User: The target is a NIF system FeS cluster assembly NifU C-terminal domain-containing protein, with this sequence: MNKDLLKKKVESALEEIRPFLLSDGGDISLLSINDNIVKVQLMGNCVSCTVNQMTLKNGVEMTIKNHAPQIKEVISVE
The binder is a nanobody that starts as: QVQLVESGGGLVQAGGSLRLSCAASGRTFSDYAMGWFRQAPGKERDIVAAINSNGRRTYYADSVKGRFTISRDNAKNTVYLQMNSLKPEDTAVYYCNATGLDSRRGGFITSWGQGTQVTVSS
Where do they meet?

Reply: Numbering each chain sequentially, the site lies mainly on the target's helical stretches E16 to D24 and T55 to N66. The binder reaches it with its three CDR loops and some framework residues. All structures and binding changes here are computed, not measured.

User: The binder's T99, in CDR3, hydrogen-bonds to the target's E16 backbone and rests against I17 and F20. Is T to S at position 99 a help, a hindrance or neither?

Reply: Neither, by prediction, so the starting design remains the current lead. Serine keeps the hydrogen bond but loses the packing, suggesting that threonine's methyl group adds little.

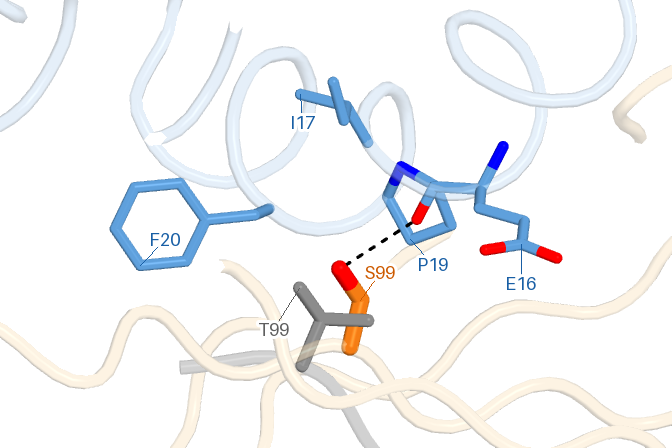
T to S at position 99 (old side chain gray, new orange), with the target's E16, I17, P19 and F20 in blue. Dashes in these pictures mark polar contacts in a single prediction; the text counts only contacts that most of the models share.

User: L101 in CDR3 lies against the target's F20, T55 and L56. After L to V at position 101, does the binder attach better?

Reply: No, it is predicted to attach less well, and no reliable pose emerges. Valine may be too short for this largely hydrophobic patch.

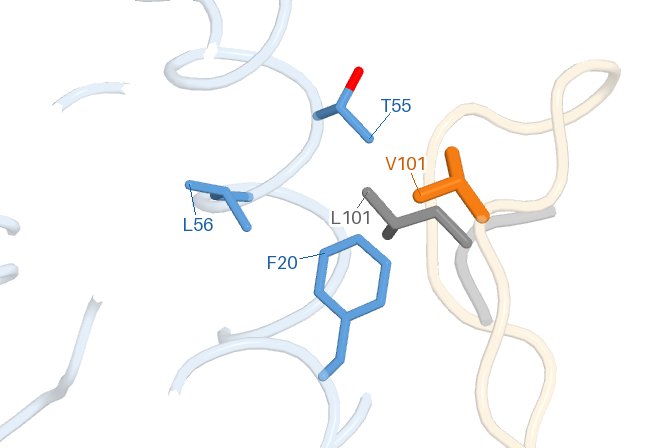
L to V at position 101, with the target's F20, T55 and L56.

User: The next mutant combines N to D at position 52, N to D at 97, G to S at 106 and G to N at 107. N52, in CDR2, touches the target's S23. The others, in CDR3, only graze the target: N97 at E16 and P19, both glycines around G59 and M62. Does the grip tighten or loosen?

Reply: It loosens greatly in the prediction, leaving the pose uncertain. New negative charges near the target's E16 and D24 could be repelled, but no single substitution can be blamed.

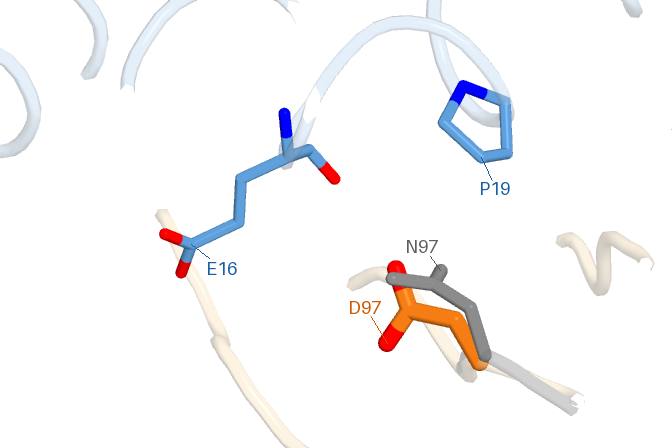
N to D at position 97, laid onto the earlier pose, with the target's E16 and P19.

User: F108 in CDR3 nestles among the target's I17, F20, L56, G59 and V60. What is the verdict on F to Y at position 108?

Reply: A large predicted hindrance, with no dependable pose. Tyrosine adds just a hydroxyl, which this hydrophobic pocket probably cannot fit or hydrogen-bond.

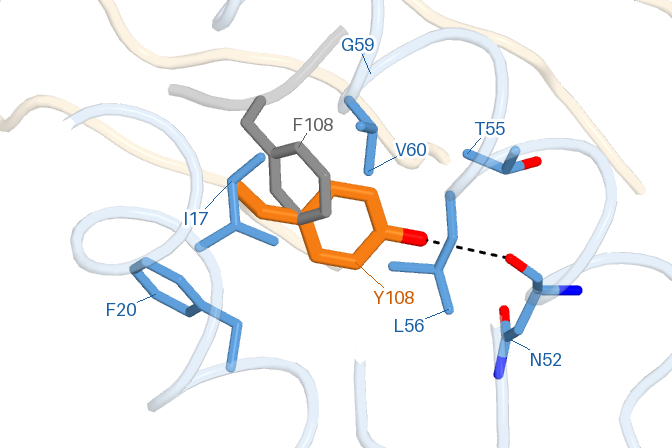
F to Y at position 108, with target residues including I17, F20, L56 and V60.

User: Does N to I at position 52, where asparagine touches the target's S23, improve attachment?

Reply: No, predicted attachment is far poorer, and the binder's placement is unclear. A branched, nonpolar side chain may sit badly beside the polar S23 and D24.

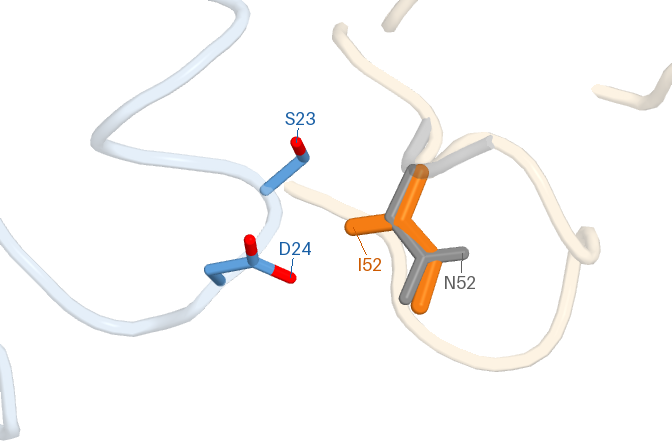
N to I at position 52, laid onto the earlier pose, with the target's S23 and D24.

User: A50 in CDR2 sits against the target's P19. Would A to E at position 50 tighten or loosen the grip?

Reply: Loosen it sharply, the prediction says, with no trustworthy pose. Glutamate probably forces bulk and charge into a close-fitting spot.

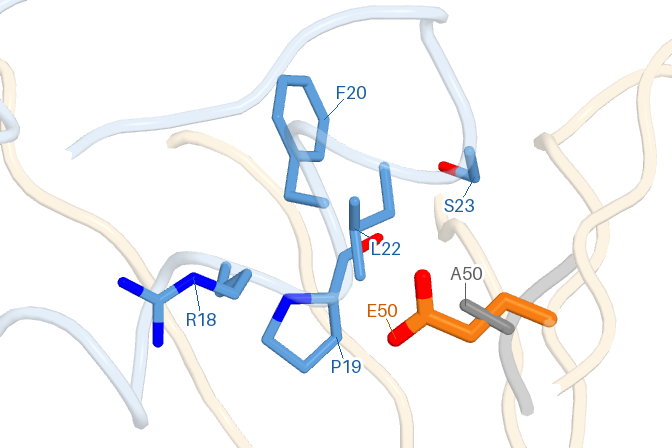
A to E at position 50, with the target's R18, P19, F20, L22 and S23.

User: G107 only brushes the target's G59 and M62. Does G to Y at position 107 help or hinder?

Reply: It is a predicted help, and this mutant becomes the current lead. Tyrosine also only brushes those residues, so its contacts don't explain the gain. Replacing a flexible glycine might steady the loop.

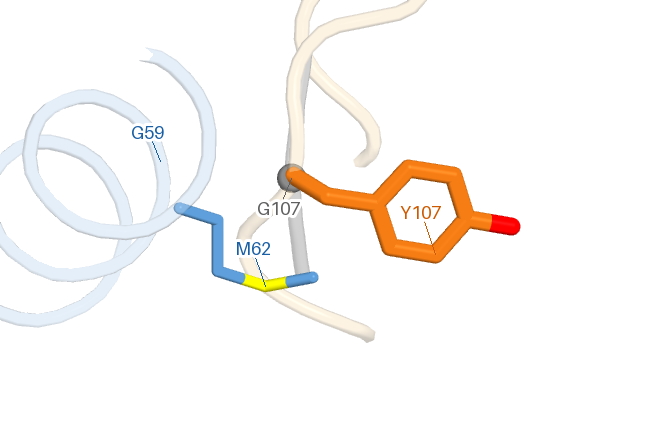
G to Y at position 107, with the target's G59 and M62.

User: In the current lead, G106 shares a backbone hydrogen bond with the target's G59. Is attachment better after G to A at position 106?

Reply: No, it is predicted to be about as before, so glycine stays. Alanine keeps the bond and adds a touch on T55, apparently too small to matter.

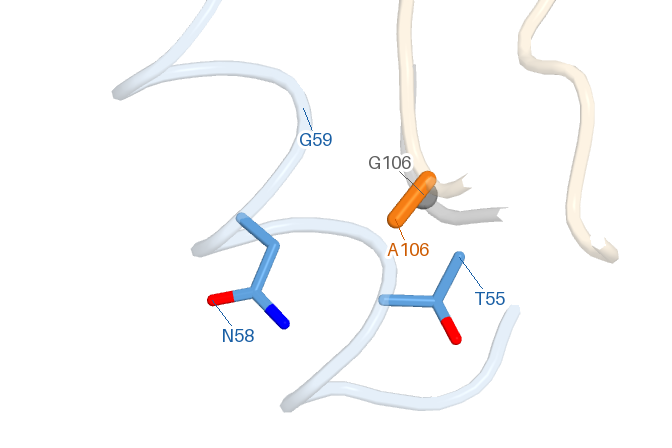
G to A at position 106, with the target's T55, N58 and G59.

User: Y107 skims the target's G59 and M62. Would Y to P at position 107 tighten or loosen the hold?

Reply: Loosen it a great deal, as modelled. Proline presses on M62, but the binder's framework residues F37 and W112 lose contact with the target's E15 and E16, respectively. Its rigid ring may reshape the loop and shift the binder.

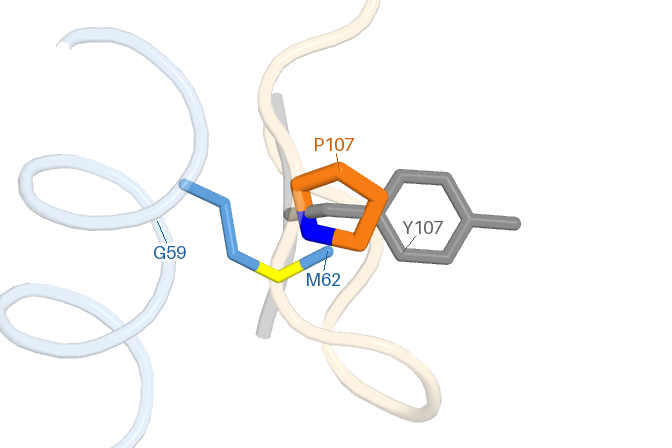
Y to P at position 107, with the target's G59 and M62.

User: R57 in CDR2 hydrogen-bonds to the target's D24 backbone. Help or hindrance: R to Y at position 57?

Reply: A predicted hindrance. Tyrosine lies against S23, G25 and V47, but that bond disappears, as does one from the binder's N52 to D24. The new packing seemingly cannot replace the polar contacts.

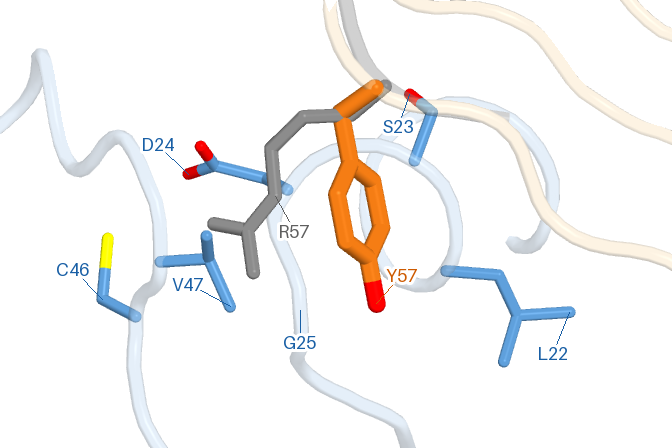
R to Y at position 57, with target residues including S23, D24, G25 and V47.

User: Now take A to S at position 33 in CDR1, G to R at 100, L to F at 101 and G to M at 106. A33 contacts the target's F20, G100 grazes it, L101 meets F20, V51, T55 and L56, and G106 bonds to G59. Does this mutant attach better?

Reply: No, about as before by prediction, so none is kept. S33 still meets F20, R100 finds no steady partner, F101 adds G59, and M106 adds T55 and N58. The binder's N52 loses its bond to D24, so gains and losses may cancel.

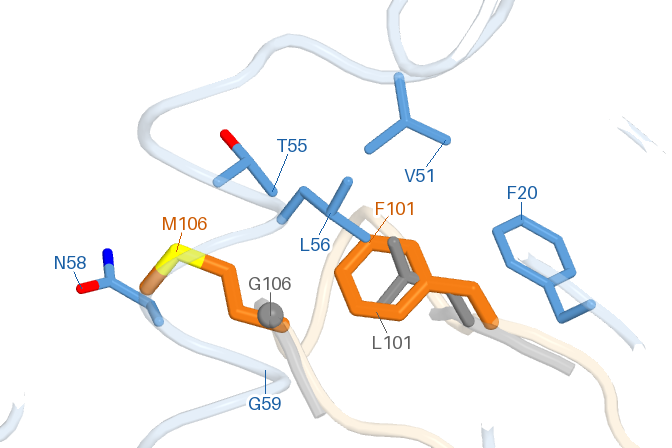
L to F at position 101 and G to M at 106, with target residues including F20, T55, L56 and G59.

User: With G106 bonded to the target's G59 backbone, would G to Q at position 106 alone tighten or loosen the grip?

Reply: Loosen it, in the model. Glutamine only skims N58, G59 and M62, the bond is gone, and the binder's L101 leaves T55 and L56. Alanine and methionine both kept that bond, so a disturbed loop seems a likelier cause than size alone.

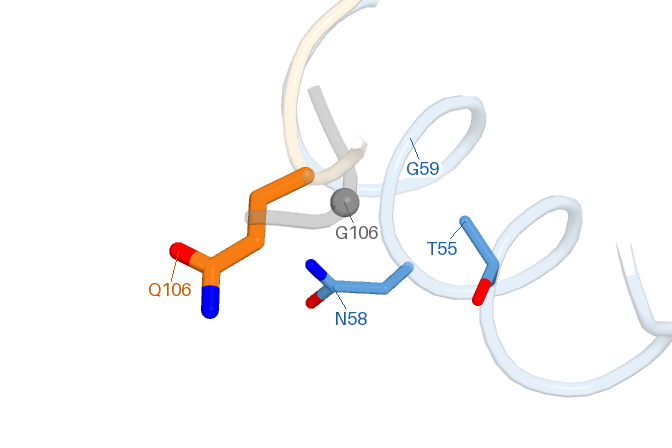
G to Q at position 106, with the target's T55, N58 and G59.

User: A33 rests on the target's F20. What is the verdict on A to Q at position 33?

Reply: A severe predicted hindrance, without a credible pose. Serine was tolerated alongside other substitutions, so the space probably admits only small side chains.

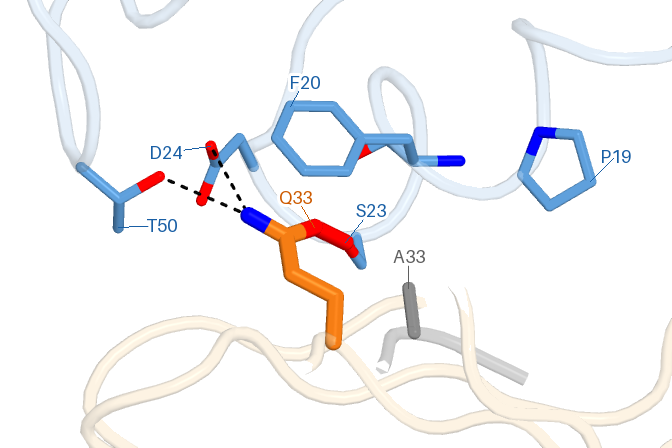
A to Q at position 33, with target residues including P19, F20 and S23.

User: R57 still bonds to the target's D24 backbone. After R to S at position 57, does the binder attach better?

Reply: Yes, it is predicted to, making this mutant the current lead. Serine bonds to the S23 backbone instead. The binder's A50 moves from P19 to S23, and Y107 and F108 reach T63, although F37 leaves E15 and T99 loses its bond to E16. A short polar residue, unlike arginine or tyrosine, may let the binder settle into a better fit.

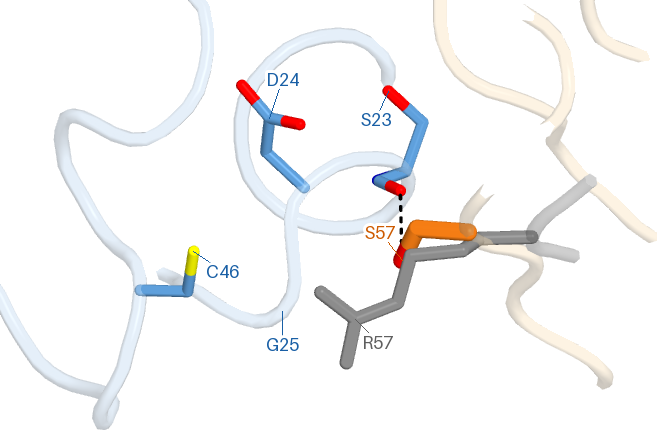
R to S at position 57, with the target's S23, D24, G25 and C46.

User: Consider these together in CDR3: T to I at position 99, S to Y at 103, I to V at 109 and T to S at 110. T99 touches the target's F20, S103 has no steady contact, I109 grazes E16, and T110 hydrogen-bonds to E16. Tighter or looser?

Reply: Tighter, by prediction, and all are carried into the current lead. I99 spans E16, P19 and F20, and Y103 reaches T55. V109 still grazes E16, while S110 keeps a hydrogen bond to it but loses the backbone one. Broader packing may explain the gain, though no substitution can be credited alone.

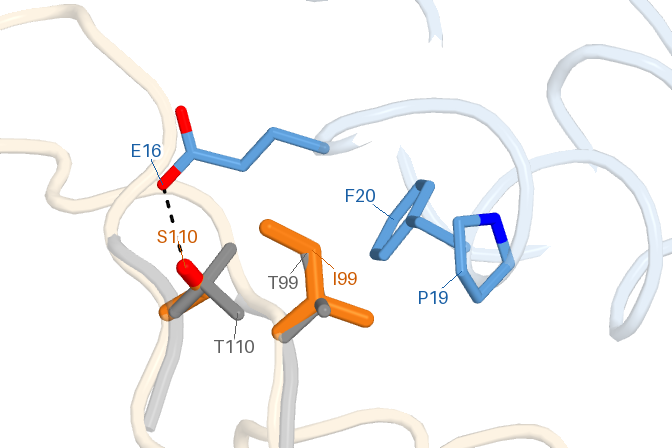
T to I at position 99 and T to S at 110, with the target's E16, P19 and F20.

User: S57 bonds to the target's S23 backbone. Does S to R at position 57 help or hinder in this setting?

Reply: It is a large predicted hindrance, so serine stays. Arginine leans on D24 without that bond. The binder's A50 returns to P19, and Y107 and F108 lose T63. Despite new contacts from L101 and G106, the long side chain seems to undo the earlier shift.

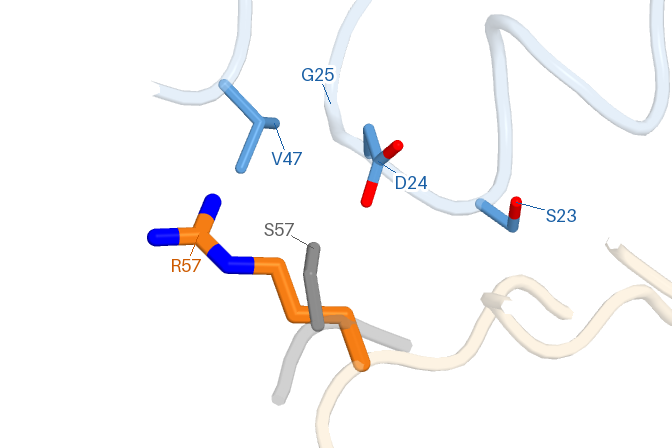
S to R at position 57, with the target's S23, D24, G25 and V47.

User: R105 in CDR3 has no steady contact with the target. Is attachment better after R to K at position 105?

Reply: No, the prediction is about as before, and arginine stays. Lysine keeps the charge and also finds no lasting partner, which probably explains the indifference.

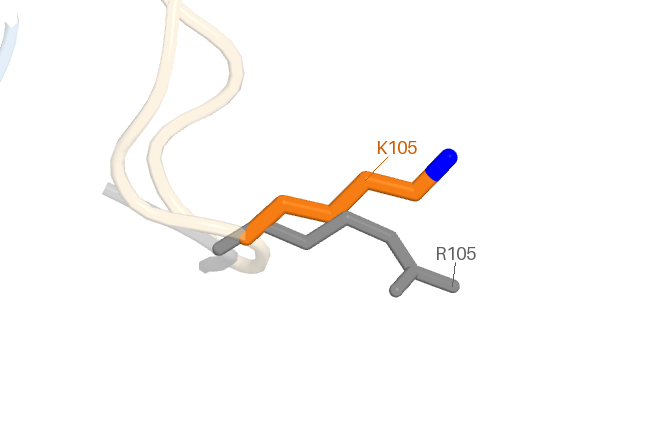
R to K at position 105, with no target residue close enough to draw.

User: Which design is best overall?

Reply: The current lead, carrying S57, I99, Y103, Y107, V109 and S110, has a confidently modelled interface and is predicted to bind far better than the start. Its sequence is: QVQLVESGGGLVQAGGSLRLSCAASGRTFSDYAMGWFRQAPGKERDIVAAINSNGRSTYYADSVKGRFTISRDNAKNTVYLQMNSLKPEDTAVYYCNAIGLDYRRGYFVSSWGQGTQVTVSS

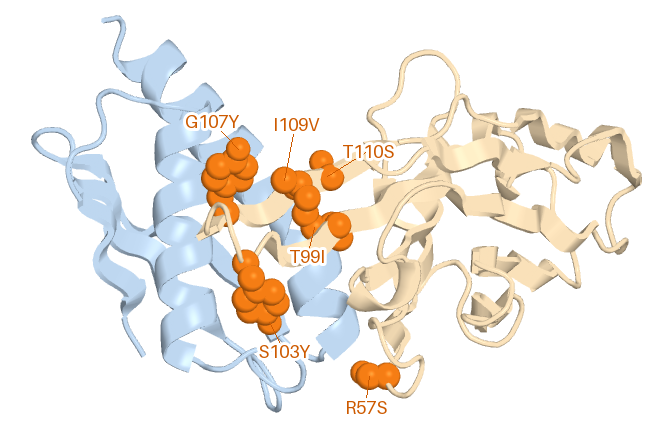
The final complex, with the target pale blue, the binder pale orange and the substituted side chains as orange spheres.

User: What does this target want from a binder?

Reply: The predictions favor a hydrophobic center around the target's F20, with the binder's F108 among I17, F20 and L56, and small residues at 33 and 50. I99 and Y103 extend the packing, though their support comes only from a combined mutant. Tyrosine is favored at 107, where it finally meets M62, T63 and N66. At the edges, the predictions favor short polar side chains: the binder's N52 bonding to D24, S57 to the S23 backbone and S110 to E16.

They disfavor bulk at 33 or 57, glutamate at 50, isoleucine at 52, valine at 101, glutamine at 106, proline at 107 and an added hydroxyl at 108.